The target was Sll0864, a protein from Synechocystis, possibly represented here by a single domain. Its site comprised helices and loops where nonpolar side chains lay among charged and polar ones.

Target sequence: MVQLSLSQVHQDQIYRHGERCYPEECCGLLLGKILIGENGHRHWQVVEVQPTENCWGDVEEFQQNNHQGNKLHYFAIDPKVLLSAQKDCRQKGLSIIGIFHSHPHGQPIPSEFDRAIAWPEYIYLIASGENGRFNTSRSWYLNEAGNFMEVDSTLLL

Starting minibinder, 64 residues: MSSEEKKIEKILSLLDALVDFMKEEIKFAKEKSKNADKEEIKEIILEVIQIASIFLYYMLKIFS

The binder's first helix rested Phe21 against target Leu83 and Gln86, while its second reached target Pro79, Trp119 and Tyr122. All structures and binding changes were computational predictions, not observations. Below, residues belong to the binder unless marked as the target's.

The first variant, with tyrosine in place of Phe21 and valine in place of Ile54, was inferior to the start by the score. The original residues had touched target Leu83, Gln86, Trp119 and Tyr122, but no reliable pose showed what replaced those contacts.

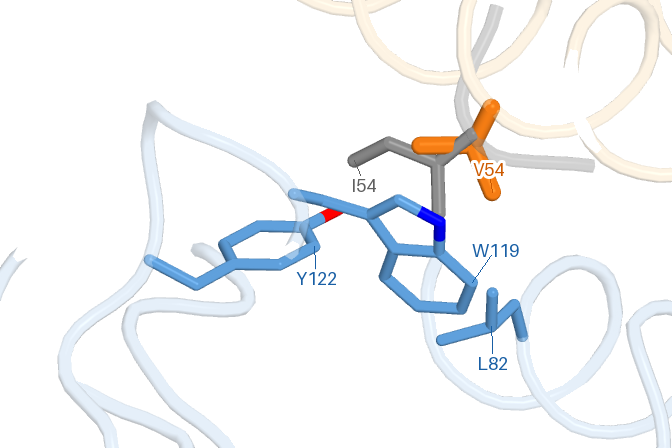
Valine in place of Ile54 near target Leu82, Trp119 and Tyr122, with the old side chain gray, the new orange and target residues blue. These views use one predicted model apiece and draw its polar contacts as dashes; the text counts only contacts that most of the models share.

Glutamine in place of Glu47, tyrosine in place of Ser53 and isoleucine in place of Tyr57 gave a predicted loss. Removing the charge that paired Glu47 with target Arg90 may have contributed, although the new pose was uncertain.

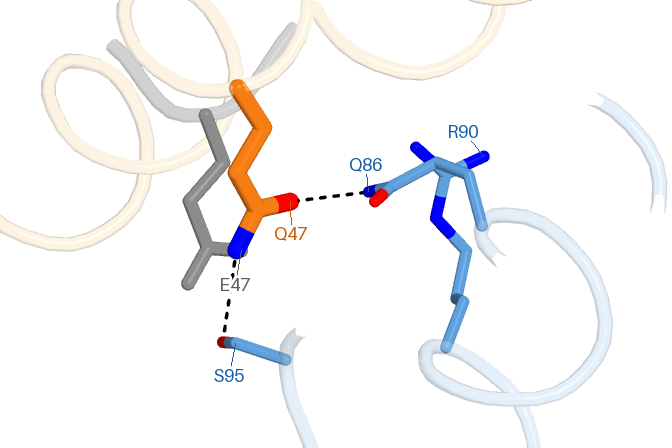
Glutamine in place of Glu47, with target Gln86, Arg90 and Ser95.

With aspartate in place of Ala17, asparagine in place of Phe21, glutamate in place of Phe28 and tryptophan in place of Gln50, computed binding went down sharply. The binder could not be placed reliably. Polar groups plausibly made poor substitutes for the rings against target Leu83 and Arg90.

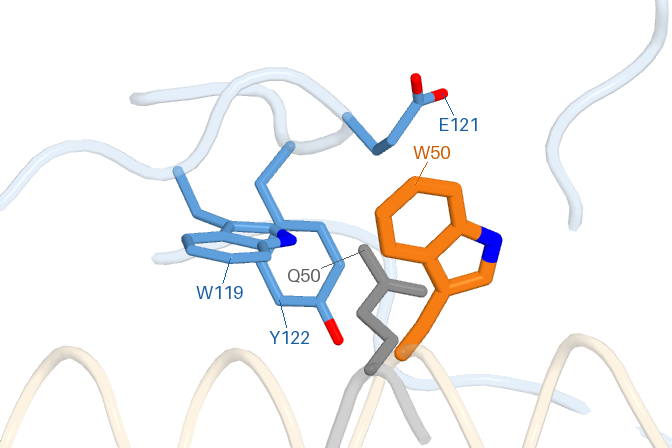
Tryptophan in place of Gln50, with target Trp119, Glu121 and Tyr122.

Leucine in place of Lys6, methionine in place of Ala17, phenylalanine in place of Leu18 and isoleucine in place of Tyr57 were expected to hurt greatly. Added bulk near target Lys80 and Leu83 may have crowded the interface, but no dependable structure confirmed this.

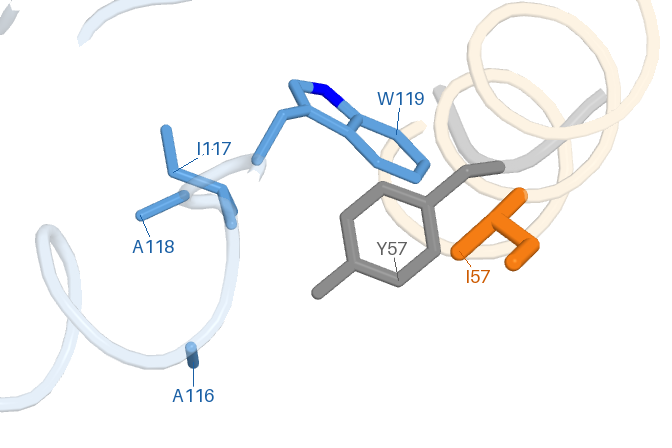
Isoleucine in place of Tyr57, with target Ile117 and Trp119.

Arginine in place of Lys7 and tryptophan in place of Phe21 gave a predicted gain, and this variant replaced the start as the running best. Trp21 kept the packing against target Leu83 and Gln86, reached target Lys87 and hydrogen-bonded to target Gln86. Its larger ring, which carries an NH donor, probably suited this partly polar patch. The pose also shifted, position 7 moved from target Glu61 to target Phe62, and Glu24 paired with target Lys87.

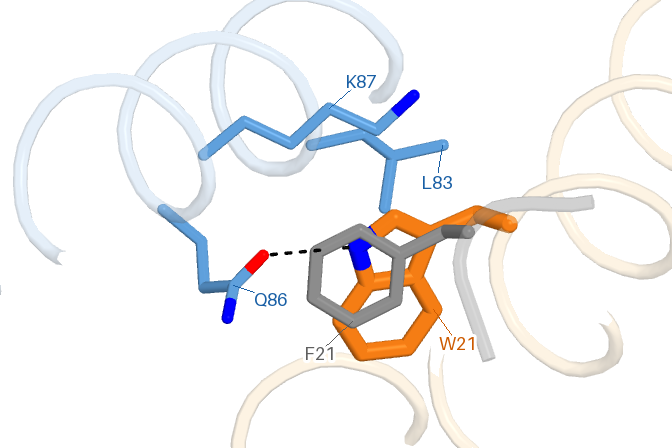
Tryptophan in place of Phe21, with target Leu83, Gln86 and Lys87.

A variant with methionine in place of Glu4, glycine in place of Ala17, phenylalanine in place of Leu46 and serine in place of Tyr58 was inferior by the score. Position 58 traded broad packing, including against target Phe75, Pro79 and Leu82, for a hydrogen bond to the backbone of target Ile77. Glycine may also have destabilized the first helix.

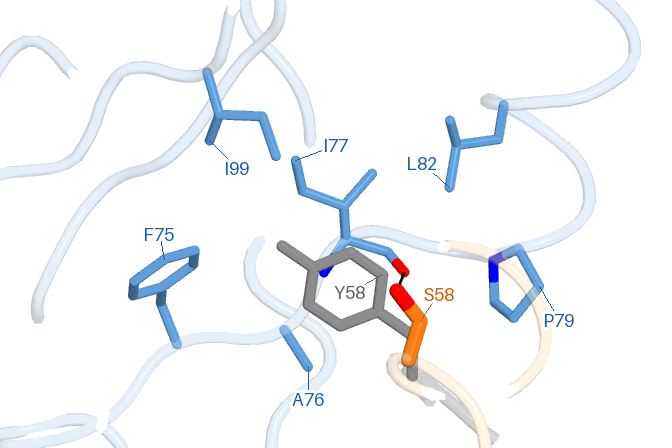
Serine in place of Tyr58, with target Phe75, Ile77, Pro79 and Leu82.

With leucine in place of Ser3, alanine in place of Tyr57 and methionine in place of Lys61, computed binding went up, and all three swaps were kept. Leucine lay against target Glu61, Phe62 and Gln64, a patch serine had hardly reached. Met61 hydrogen-bonded through the backbone to target Gln63. The new contacts apparently outweighed packing surrendered at target Trp56, Phe113 and Ile117.

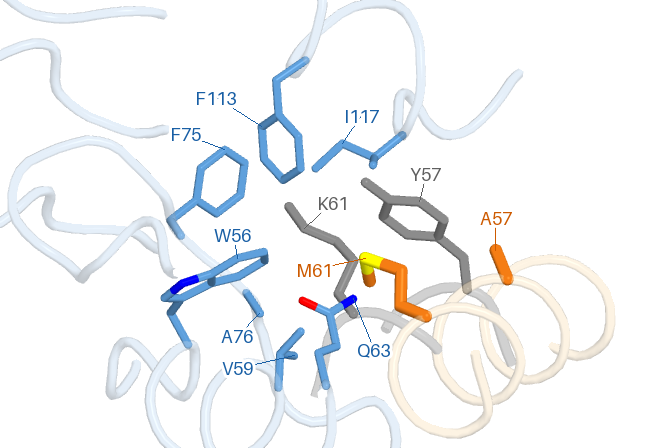
Methionine in place of Lys61 and alanine in place of Tyr57, with target Trp56, Gln63, Phe113 and Ile117.

Histidine in place of Leu3, methionine in place of Lys10, leucine in place of Glu47 and threonine in place of Ile54 produced a large predicted loss. The replaced residues had engaged target Phe62, Gln86 and Trp119, among others; without a trustworthy pose, the cause remained unresolved.

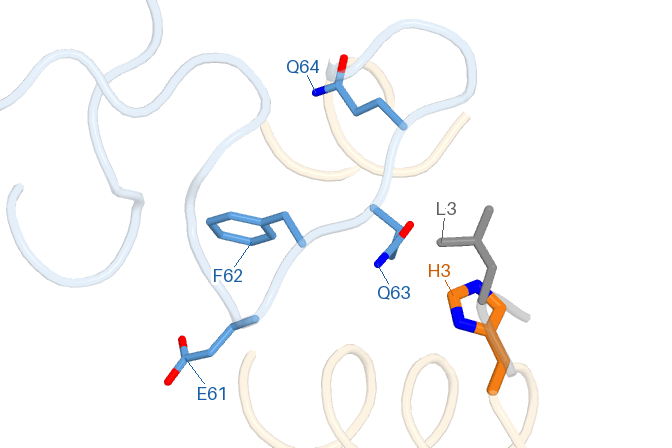
Histidine in place of Leu3, with target Glu61, Phe62 and Gln64.

Serine in place of Trp21 and asparagine in place of Met61 were expected to hurt severely. The pose was uncertain, but serine was probably too small to cover target Leu83 and Gln86.

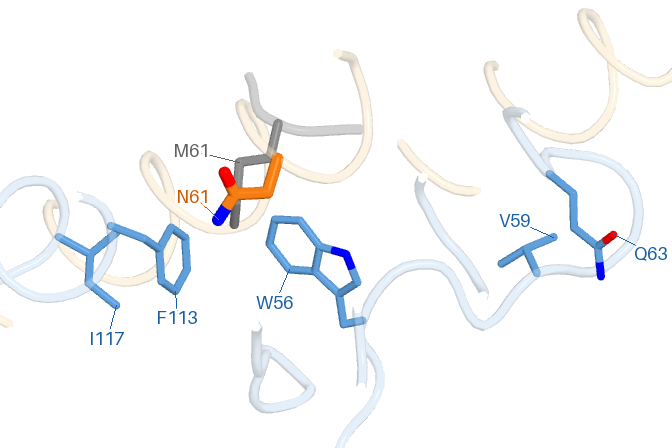
Asparagine in place of Met61, with target Trp56, Gln63 and Phe113.

With arginine in place of Leu3, valine in place of Lys10, tyrosine in place of Ala17 and aspartate in place of Phe28, computed binding went down steeply. Positions 3 and 10 released target Phe62, the pose shifted, and Trp21 lost its hydrogen bond to target Gln86. A salt bridge from Asp28 to target Lys87 evidently did not compensate.

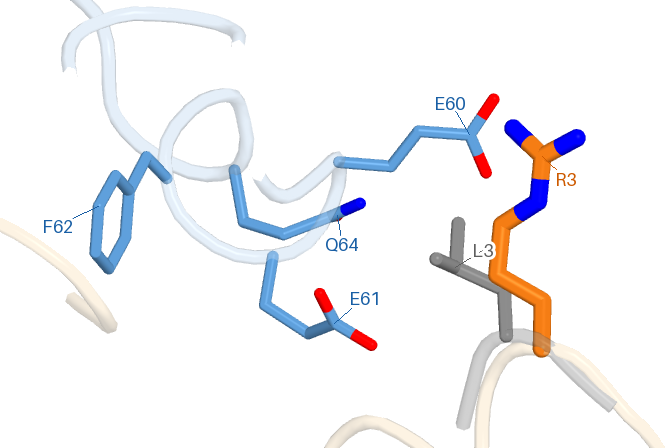
Arginine in place of Leu3, with target Glu61, Phe62 and Gln64.

A variant carrying glutamine in place of Trp21, arginine in place of Ile51 and methionine in place of Tyr58 was far inferior by the score. No reliable pose emerged; removing rings from target Leu83 and Pro79 while inserting a charge may have disrupted the central packing.

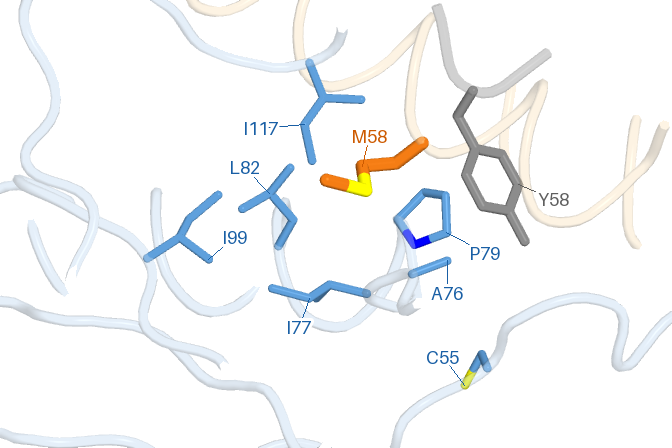
Methionine in place of Tyr58, with target Ile77, Pro79 and Leu82.

Arginine in place of Lys6 and tyrosine in place of Phe28 were expected to help, and both entered the running best. Arg6 formed a salt bridge with target Glu61, which lysine had only grazed, while Tyr28 preserved the packing against target Arg90. The charge pair was a plausible cause, though neither swap was tested alone.

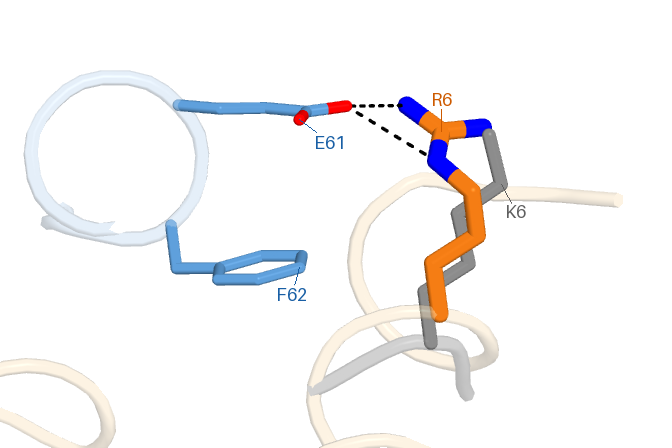
Arginine in place of Lys6, with target Glu61 and Phe62.

Lysine in place of Arg7, glutamine in place of Glu25 and serine in place of Glu39 left computed binding essentially unchanged and were not adopted. Lys7 still met target Phe62, Gln25 replaced a salt bridge to target Arg90 with a hydrogen bond, and position 39 stayed off the interface.

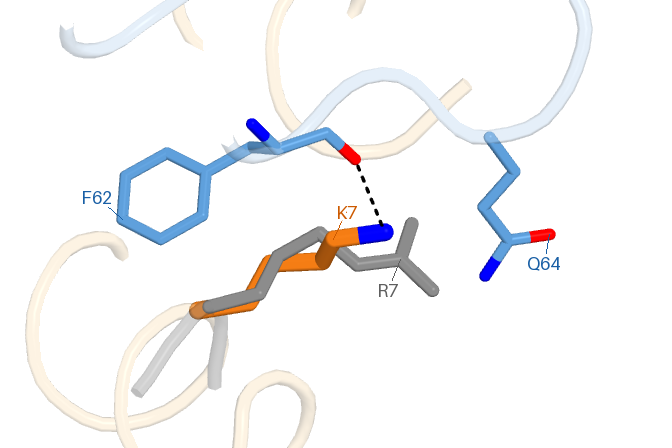
Lysine in place of Arg7, with target Phe62 and Gln64.

Alanine in place of Phe55 and valine in place of Tyr58 brought a large predicted loss. Phenylalanine had covered target Pro79, Lys80 and Leu83, whereas alanine scarcely reached the surface. Val58 still touched target Pro79, but shrinking both residues probably left this patch underfilled.

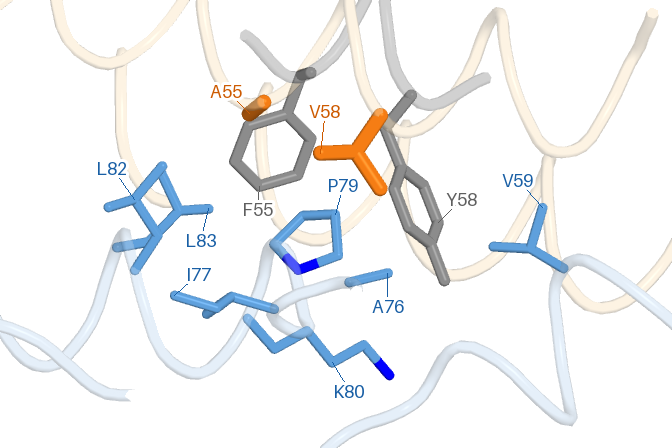
Valine in place of Tyr58 and alanine in place of Phe55, with target Pro79, Leu82 and Leu83.

With lysine in place of Arg7 and glutamine in place of Ile54, computed binding went down. Gln54 retained target Leu82 but lost target Trp119 and Tyr122. That seemed the likelier cause, since Lys7 had already appeared in a neutral variant.

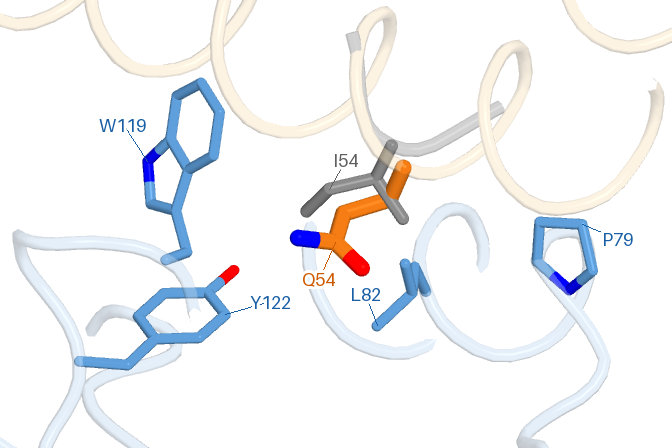
Glutamine in place of Ile54, with target Leu82, Trp119 and Tyr122.

A variant with glutamine in place of Glu25, serine in place of Gln50, glutamine in place of Ile54 and valine in place of Phe55 was superior by the score and became the running best. Here Gln54 kept all of isoleucine's partners and added a hydrogen bond to target Tyr122, perhaps because smaller neighbors gave it room. Val55 still covered target Pro79 and Leu83. Ser50 hydrogen-bonded to target Glu121, and Gln25 to target Gln86 and Arg90.

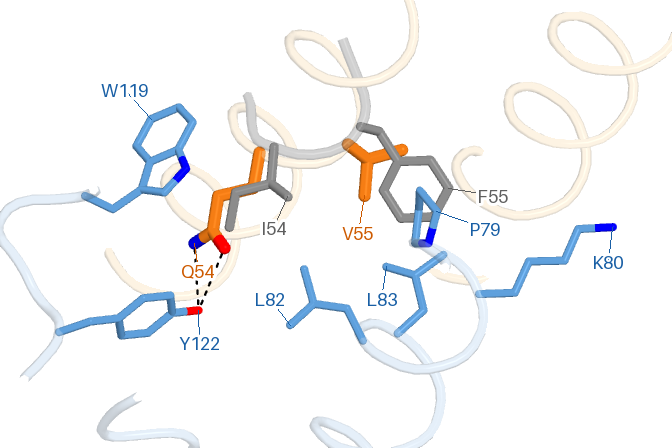
Glutamine in place of Ile54 and valine in place of Phe55, with target Pro79, Leu83, Trp119 and Tyr122.

Arginine in place of Ser50 and glutamine in place of Tyr58 were expected to hurt substantially. Although Arg50 formed a salt bridge with target Glu121, position 58 no longer rested on target Pro79, and Gln54 lost its hydrogen bond to target Tyr122. These losses apparently dominated.

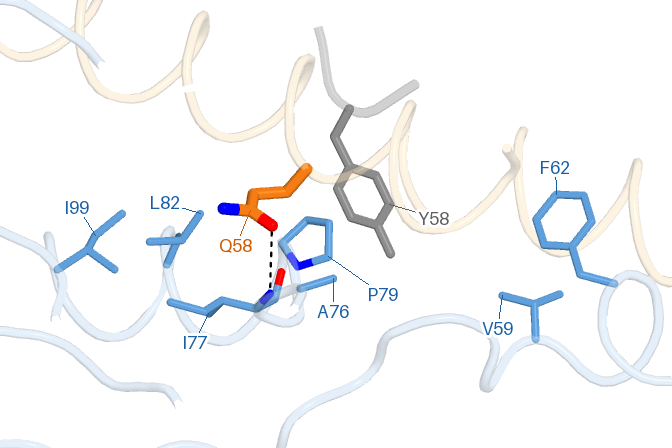
Glutamine in place of Tyr58, with target Ile77, Pro79 and Leu82.

Valine in place of Leu3, lysine in place of Arg6, valine in place of Gln25 and asparagine in place of Gln54 gave a large predicted loss. The shorter side chains seemed to lack reach: position 3 loosened from target Glu61 and Gln64, position 6 lost a salt bridge, by then with target Glu60, and position 25 lost its hydrogen bonds. Asn54 bonded to target Trp119 but left target Tyr122.

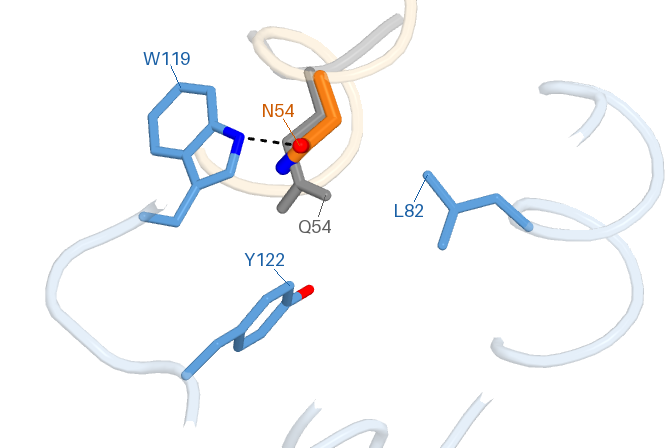
Asparagine in place of Gln54, with target Leu82, Trp119 and Tyr122.

The best design overall, far superior to the start by the score and confidently modelled, was: MSLEERRIEKILSLLDALVDWMKEQIKYAKEKSKNADKEEIKEIILEVISIASQVLAYMLMIFS

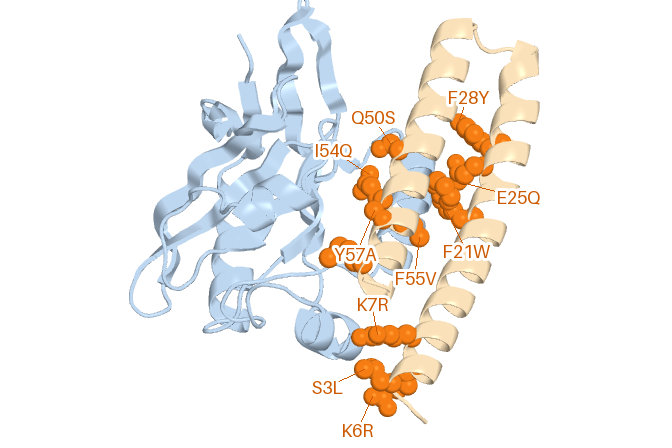
The final complex, with the target pale blue, the binder pale orange and side chains differing from the start as orange spheres.

Because swaps always came in groups, the preferences of individual positions remained inferences. At the center, the predictions favored tryptophan at 21 against target Leu83 and Gln86, tyrosine at 58 against target Pro79, and a nonpolar residue larger than alanine at 55. Position 54 did best when it reached target Trp119 and Tyr122, as isoleucine did, or glutamine alongside Ser50 and Val55. Around this center, they favored leucine at 3 and arginine at 6 by target Glu60 and Glu61, with a hydrogen-bonding residue at 25, an aromatic ring at 28 and glutamate at 47 around target Arg90. They disfavored variants that put small polar residues at 21, replaced Ala17, Leu3 or Tyr58, or gained a salt bridge at the expense of aromatic packing at 28 or 58.